# Mutating a nanobody against a DUF2849 protein

The target was a DUF2849 domain-containing protein from Acetobacteraceae.

Target sequence: MKRAIRIGAGEALVLTANRLLDGHIVWRDASGAWQRSIAHAAILAPENYESALENAIQSAQKDGVVGIYEVVVRPAKVAEPVSVRERIRAFGPTVHPQFATELDA

Starting nanobody sequence: QVQLQESGGGLVQAGGSLRLSCTYSGQISSIDVLGWFRQAPGKERETVATIARKDGLTQYADAVKGRFTISRDNAKDTVYLEMNSLKPEDTAVYYCASARFTDYGLPFTNWGQGTQVTVSS

In silico complex, binder last:
């Protein structure tokens, strides 16, 4: 099943969801665990992220998360979402680059 | 706006069972998760169980795992809490609530009036 997302040159993907019990935003790491910080998110290639997404969805009940989806990011030491909505999910309402030190972990 | 109405509370002996119901109405498409919460006298409100409205994924607080079951019937716009093996410490006002995805998380912003559950020893 193919979703129509725009992935630019040099961009990659991470997986995000919300914890079902408390609603917190989480990001899936390379081990398949869900972390509060996007800094721990596994960076997925545009060519083959879909198996990771399917695995995450199949594990959702066990992991206690809801609303799993992919987020386009610019790869860096800390992945940076390309859309404003996803930057807010990752870093909070103050996602302007000059305030990034507030969110460094 | 989402409206929620609980029912099914009452007095039950320890070890007994009770089923709570919560009907929801209004902007149902804005409901992503439904939950049961409880508040005992002098204590803070706590999460009991949550369920995703569309796909039925569930989660439970540790204190109720194996004893309580949350379920929903989307045709009846109703969420249930089946409570078994009740203990006196389960005595509380039980609230139904709904949440929708936001840019900051999944906050529960719509609440019912509550229904009293009393478990006697």
């Amino acid at each position: 099943m193919k979703r129509a997302i725009r992935i630019g040159a040099g961009e990659a993907l991470v997986l995000t969801a919300n914890r079902l019990l408390d609603g917190h935003i989480v990001w899936r790491d390379a081990s398949g665990a869900w972390q509060r910080s996007i800094a721990h998110a596994a960076i997925l290639a545009p060519e083959n992220y879909e198996s990771a997404l399917e695995n995450a969805i199949q594990s959702a009940q066990k992991d206690g998360v809801v609303g799993i989806y992919e987020v386009v990011v610019r790869p860096a030491k800390v992945a940076e979402p390309v859309s404003v909505r996803e930057r807010i999910r990752a870093f909070g309402p103050t996602v302007h680059p000059q305030f990034a030190t507030e969110l460094d972990a | 706006q989402v409206q929620l109405q609980e029912s099914g509370g009452g007095l039950v002996q320890a070890g007994g069972s009770l089923r709570l119901s919560c009907t929801y109405s209004g902007q149902i498409s804005s409901i992503d998760v439904l939950g049961w919460f409880r508040q005992a006298p002098g204590k803070e409100r706590e999460t009991v169980a949550t369920i995703a409205r569309k796909d039925g994924l569930t989660q439970y607080a540790d204190a109720v795992k194996g004893r309580f079951t949350i379920s929903r019937d989307n045709a009846k716009d109703t969420v249930y809490l089946e409570m078994n093996s009740l203990k006196p410490e389960d005595t509380a006002v039980y609230y139904c609530a709904s949440a929708r995805f936001t840019d900051y998380g999944l906050p529960f912003t719509n609440w019912g009036q509550g229904t009293q559950v009393t478990v006697s020893s």

Every binding outcome came from a prediction of interface quality, and the structures too were computed rather than measured.

## 1. L106V

In the nanobody's CDR3, L106 lay against target N18 and G23 and shared a backbone-to-backbone hydrogen bond with G23. Valine here was predicted to be severely damaging. The mutant could not be placed reliably on the target, perhaps because valine is shorter and branches right beside the hydrogen-bonded backbone.

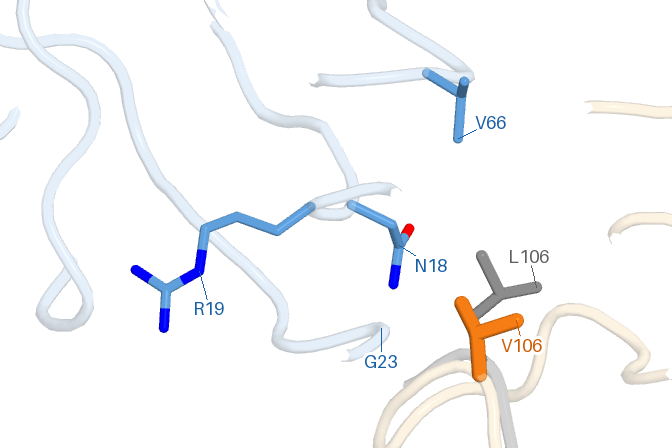
L106V near target N18, R19, G23 and V66, with the old side chain gray, the new one orange and target residues blue. Each close-up shows one of several predicted models, with close polar atoms joined by dashes; only those that persist from model to model count as bonds in the text.

## 2. L106M

Methionine next replaced the same leucine beside target N18 and G23. This mutation was predicted to be advantageous over the starting design and was carried forward. M106 kept leucine's contacts and also reached target L20, while nanobody T50 gained contact with target L21. A long, flexible, unbranched side chain probably followed this surface more closely.

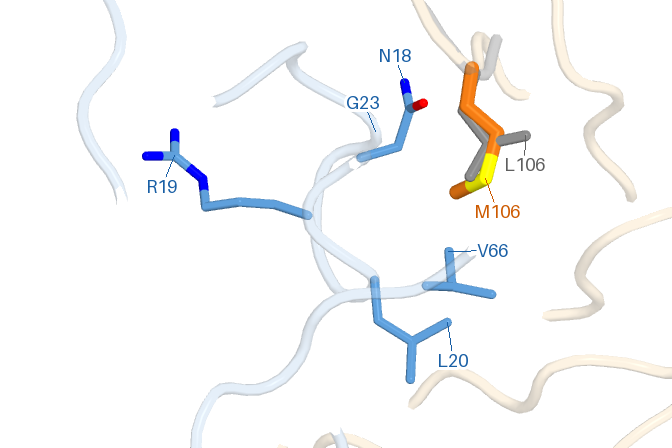
L106M among target N18, R19, L20, G23 and V66.

## 3. G105M

The neighboring CDR3 residue, G105, only grazed target N18, G23 and I25. Changing it to methionine was predicted to be highly damaging relative to the best design so far. No dependable binding pose emerged. The loop may have needed glycine's backbone freedom, or lacked room for a side chain.

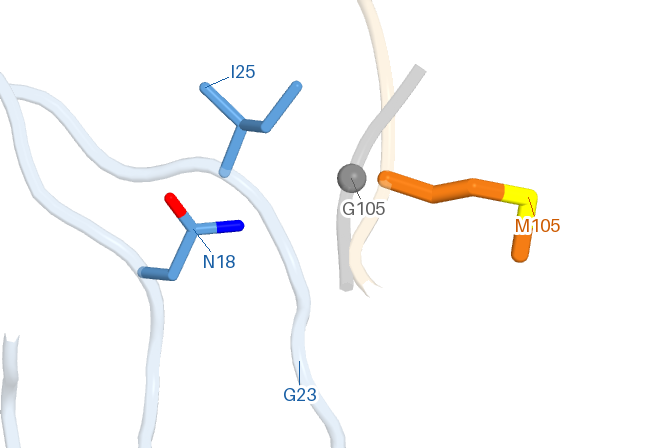
G105M beside target N18, G23 and I25.

## 4. G105A

Alanine added just a methyl group where G105 skimmed target N18, G23 and I25. The prediction was again severely damaging, with no credible placement of the nanobody. Since so small an addition failed, methionine's length was unlikely to be the whole problem.

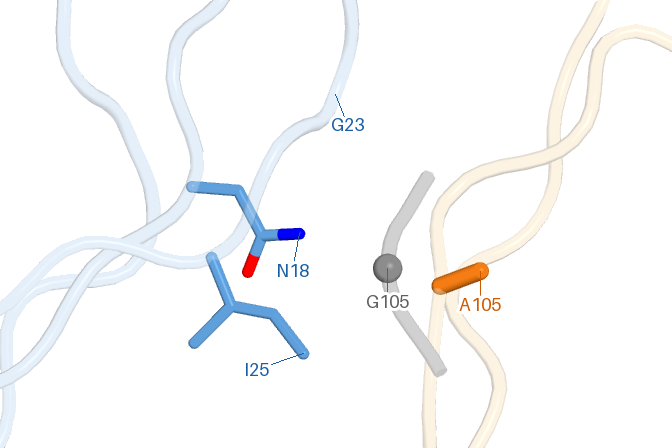
G105A with target N18, G23 and I25.

## 5. Y104I

Y104 in CDR3, which rested on target I88 and P93, became isoleucine. Predicted to be advantageous, the mutation joined L106M in the best design so far.

I104 only brushed target I25 and I88. Nanobody D103 gained packing against target I88 but lost its salt bridge to R85, and nanobody T50 lost contact with target L21. These changes did not readily explain the gain.

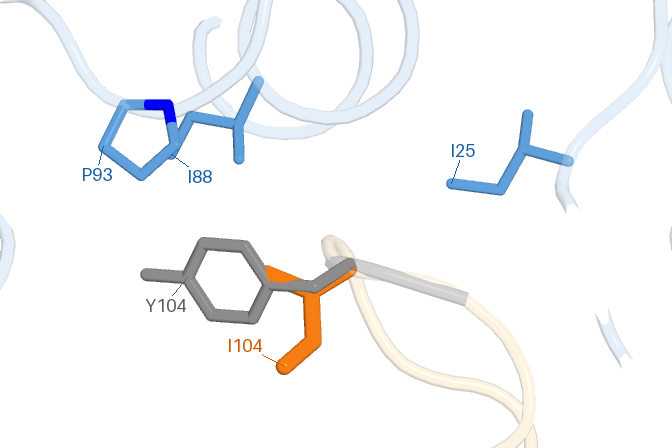
Y104I near target I25, I88 and P93.

## 6. L57R

In CDR2, arginine replaced L57, which leaned on the helical target residues A60 and Q61. This was predicted to be very damaging, and the mutant's position on the target was uncertain. A long, charged side chain was probably a poor substitute for leucine's compact nonpolar surface.

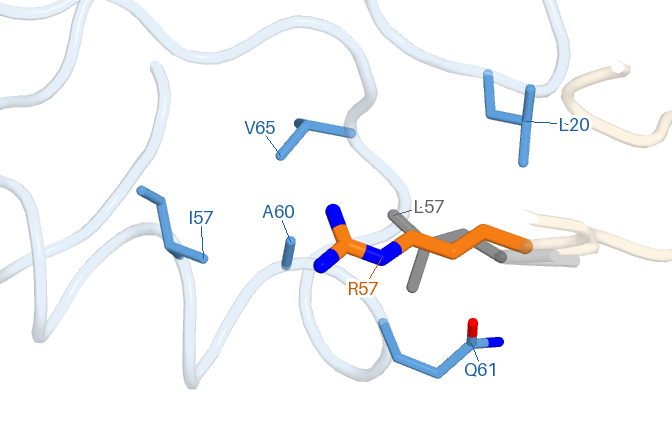
L57R among target L20, I57, A60, Q61 and V65.

## 7. G105Q

Glutamine put a polar side chain where G105 lightly met target N18, G23 and I25. The predicted effect was strongly damaging.

The nanobody shifted, leaving Q105 in faint contact with target R85. Nanobody L57 left target A60, nanobody T58 lost its backbone hydrogen bond to target Q61, and nanobody F101 left target N18. A disturbance in CDR3 apparently spread as far as CDR2.

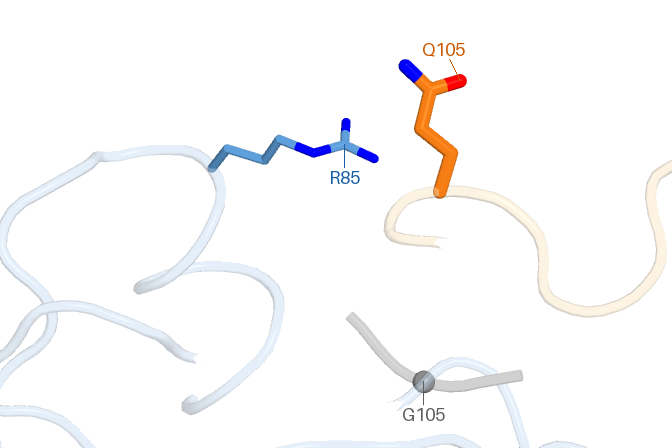
G105Q and target R85, with the previous binder overlaid on the mutant's pose.

## 8. M106W

M106, which touched target N18, L20 and G23 and hydrogen-bonded to the G23 backbone, was changed to tryptophan. The larger residue was predicted to be severely damaging and gave no trustworthy pose. Its rigid double ring probably could not fit where methionine could bend.

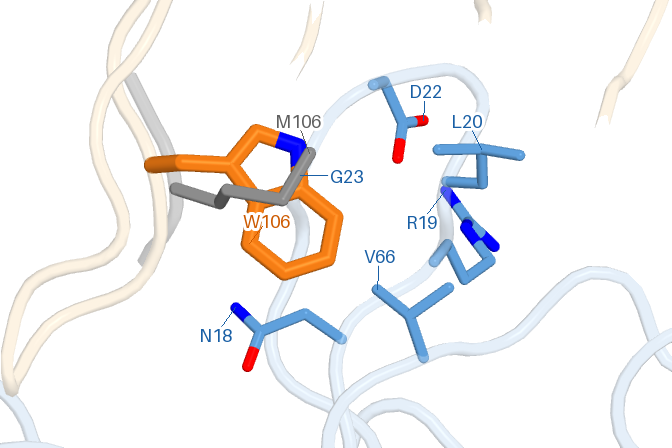
M106W among target N18, R19, L20, D22, G23 and V66.

## 9. M106S

Small, polar serine took methionine's place against target N18, L20 and G23. It too was highly damaging in the prediction. The nanobody adopted another pose, in which S106 had no consistent partner. Serine has the same backbone groups, so the hydrogen bond to target G23 seemed to need support from side-chain packing.

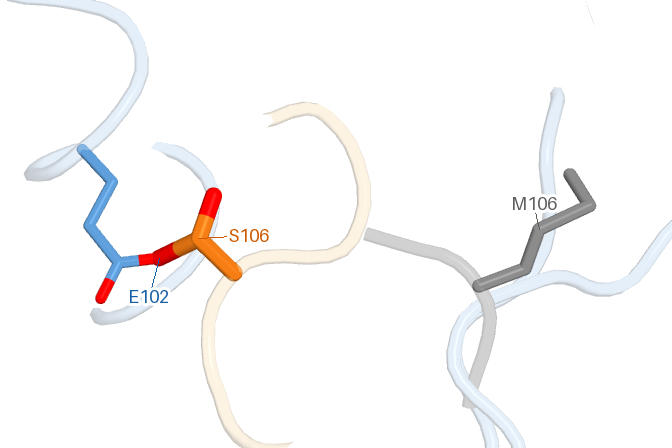
M106S and target E102, with the previous binder overlaid on the mutant's pose.

## 10. M106T

Threonine was next substituted for M106 at its contact with target N18, L20 and G23. The mutation was predicted to be very damaging, and no reliable complex resulted. Like valine, threonine is short and branched near the backbone, so both probably lacked the reach of leucine or methionine.

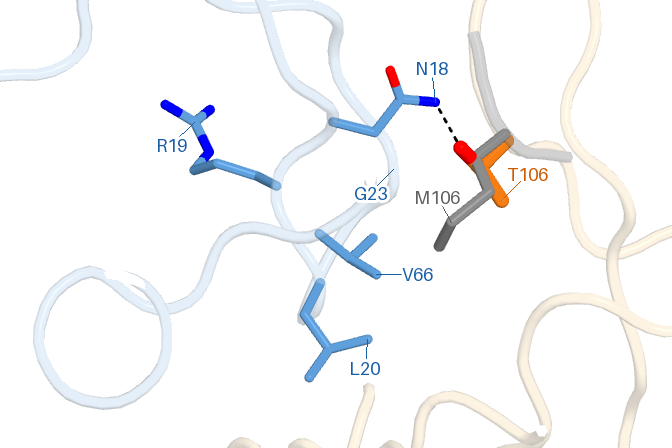
M106T near target N18, R19, L20, G23 and V66.

## 11. L57A

Alanine trimmed away most of the CDR2 leucine that lay on target A60 and Q61. The trimming was predicted to be severely damaging. A57 still touched target Q61 and made a backbone hydrogen bond to it, but within a different binding arrangement. Together with L57R, this suggested that leucine's size and nonpolar character helped seat CDR2.

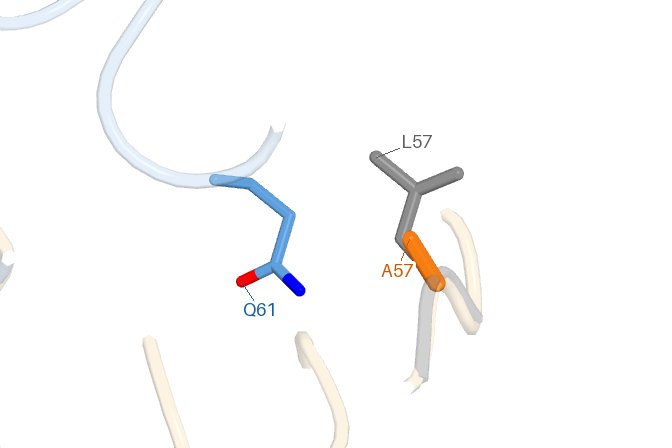
L57A and target Q61, with the previous binder superimposed on the mutant's pose.

## 12. T58E

T58 in CDR2, whose backbone hydrogen-bonded to target Q61, became glutamate. The prediction marked this as strongly damaging. The nanobody sat differently, with E58 only grazing target Q61. Added length or negative charge may have upset the local geometry, since even a backbone bond can depend on the attached side chain.

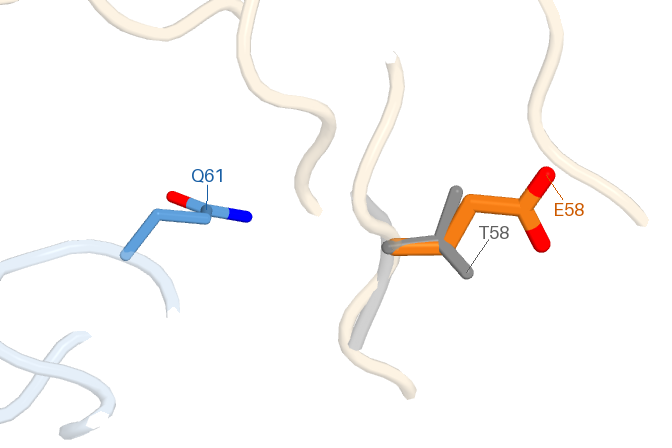
T58E and target Q61, with the previous binder superimposed on the mutant's pose.

## 13. G105S

Serine brought a small hydroxyl-bearing side chain to G105, at the fringe of target N18, G23 and I25. It was predicted to be highly damaging.

In a shifted pose, S105 met target Y69 and hydrogen-bonded to target R85. However, nanobody D103 lost target I88, and M106 lost both its packing against target N18 and its backbone bond to G23. The new contacts apparently could not repay those losses.

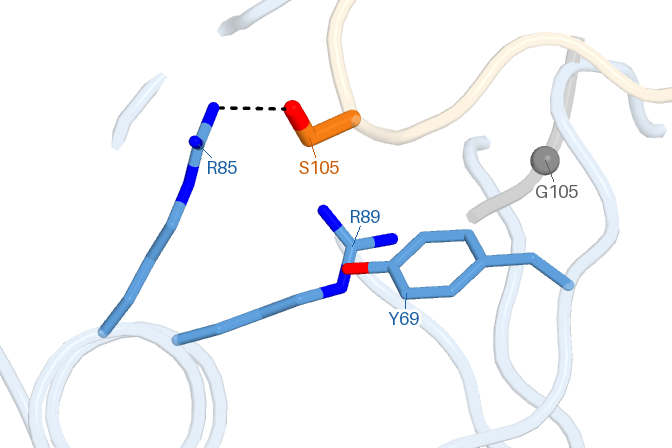
G105S with target Y69, R85 and R89, and the previous binder overlaid on the mutant's pose.

## 14. F101A

Alanine removed the ring of CDR3 residue F101, which covered target N18, V66 and G67. Its removal was predicted to be severely damaging and left no convincing pose. The broad aromatic surface had probably anchored CDR3 in a way a methyl group could not.

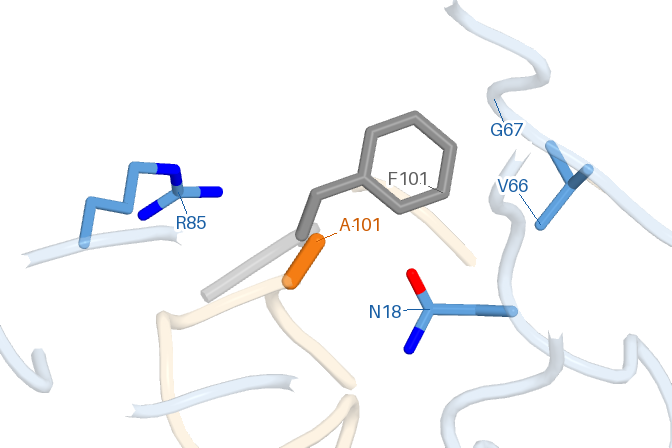
F101A near target N18, V66, G67 and R85.

## 15. Q59Y

Tyrosine replaced Q59, a polar CDR2 residue lying against target L20 and L21. This was predicted to be advantageous, and the mutant became the best design so far.

Y59 contacted the same two leucines, and nanobody framework residue T47 gained a hydrogen bond to the target L21 backbone. Nanobody M106 traded target L20 for V66. An aromatic ring probably suited the nonpolar leucine pair better than an amide did.

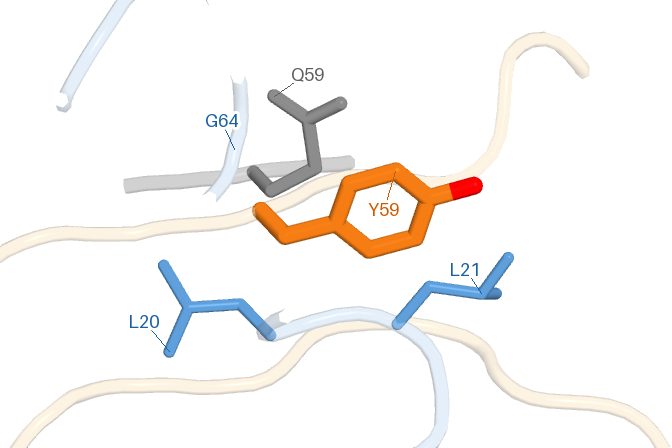
Q59Y beside target L20, L21 and G64.

## 16. D103A

D103 in CDR3, then resting against target R85 and I88, was changed to alanine. The mutation was predicted to be tolerated, with essentially no change, and was not kept.

A103 retained target I88 and formed a backbone-to-backbone hydrogen bond with target R89. Nanobody F101 gained target G67, while nanobody T50 lost its packing against target L20. The negative charge seemed dispensable, consistent with the earlier loss of its salt bridge.

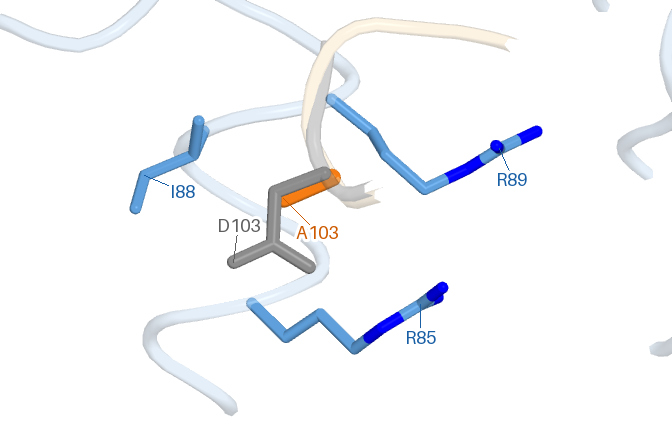
D103A with target R85, I88 and R89.

## 17. I104Y

The original tyrosine was restored in place of I104, which lightly touched target I25 and I88. The reversal was predicted to be tolerated but neutral, so isoleucine stayed. Y104 again lay on target I88 and P93. Isoleucine's earlier advantage was not evident with Q59Y present, and the contacts did not show why.

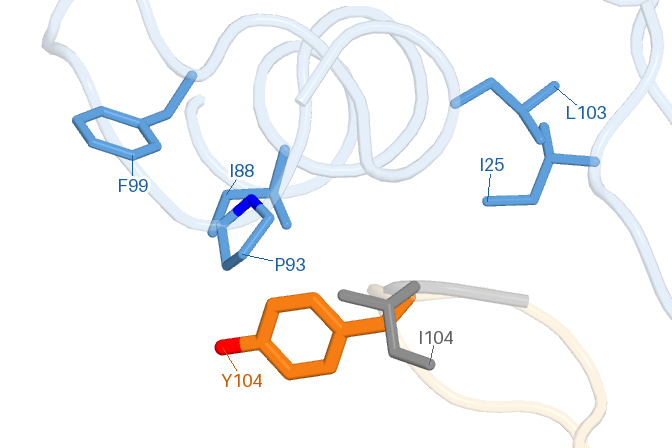
I104Y among target I25, I88, P93, F99 and L103.

## The best design and what the target favored

The best design carried Q59Y+Y104I+L106M. It was predicted to be far better than the starting nanobody, with a confidently modelled interface.

Final sequence: QVQLQESGGGLVQAGGSLRLSCTYSGQISSIDVLGWFRQAPGKERETVATIARKDGLTYYADAVKGRFTISRDNAKDTVYLEMNSLKPEDTAVYYCASARFTDIGMPFTNWGQGTQVTVSS

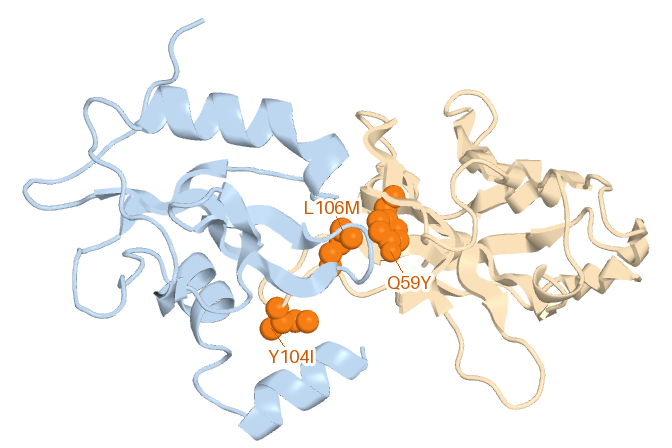
The final complex, with the target pale blue, the nanobody pale orange and the side chains that differ from the start as orange spheres.

The predictions favored covering target L20 and L21. Nanobody V33, T47, T50 and Y59 did so, with the two threonines also hydrogen-bonding to the target backbone. Of these positions only 59 was varied, and aromatic tyrosine outperformed glutamine. At target A60 and Q61, the favored nanobody residues were a medium-sized nonpolar leucine at 57 and a hydrogen-bonding threonine at 58.

Around target N18, G23 and V66, the predictions favored a CDR3 with an aromatic ring at 101, glycine at 105 and a long, flexible nonpolar side chain at 106, where methionine surpassed leucine. The edge near target I88 was more permissive, accepting aspartate or alanine at nanobody position 103 and isoleucine or tyrosine at 104.

The changes to avoid in the nanobody, according to the predictions, were adding a side chain at 105, putting a short or very bulky residue at 106, cutting L57 or F101 down to alanine, and introducing arginine at 57 or glutamate at 58.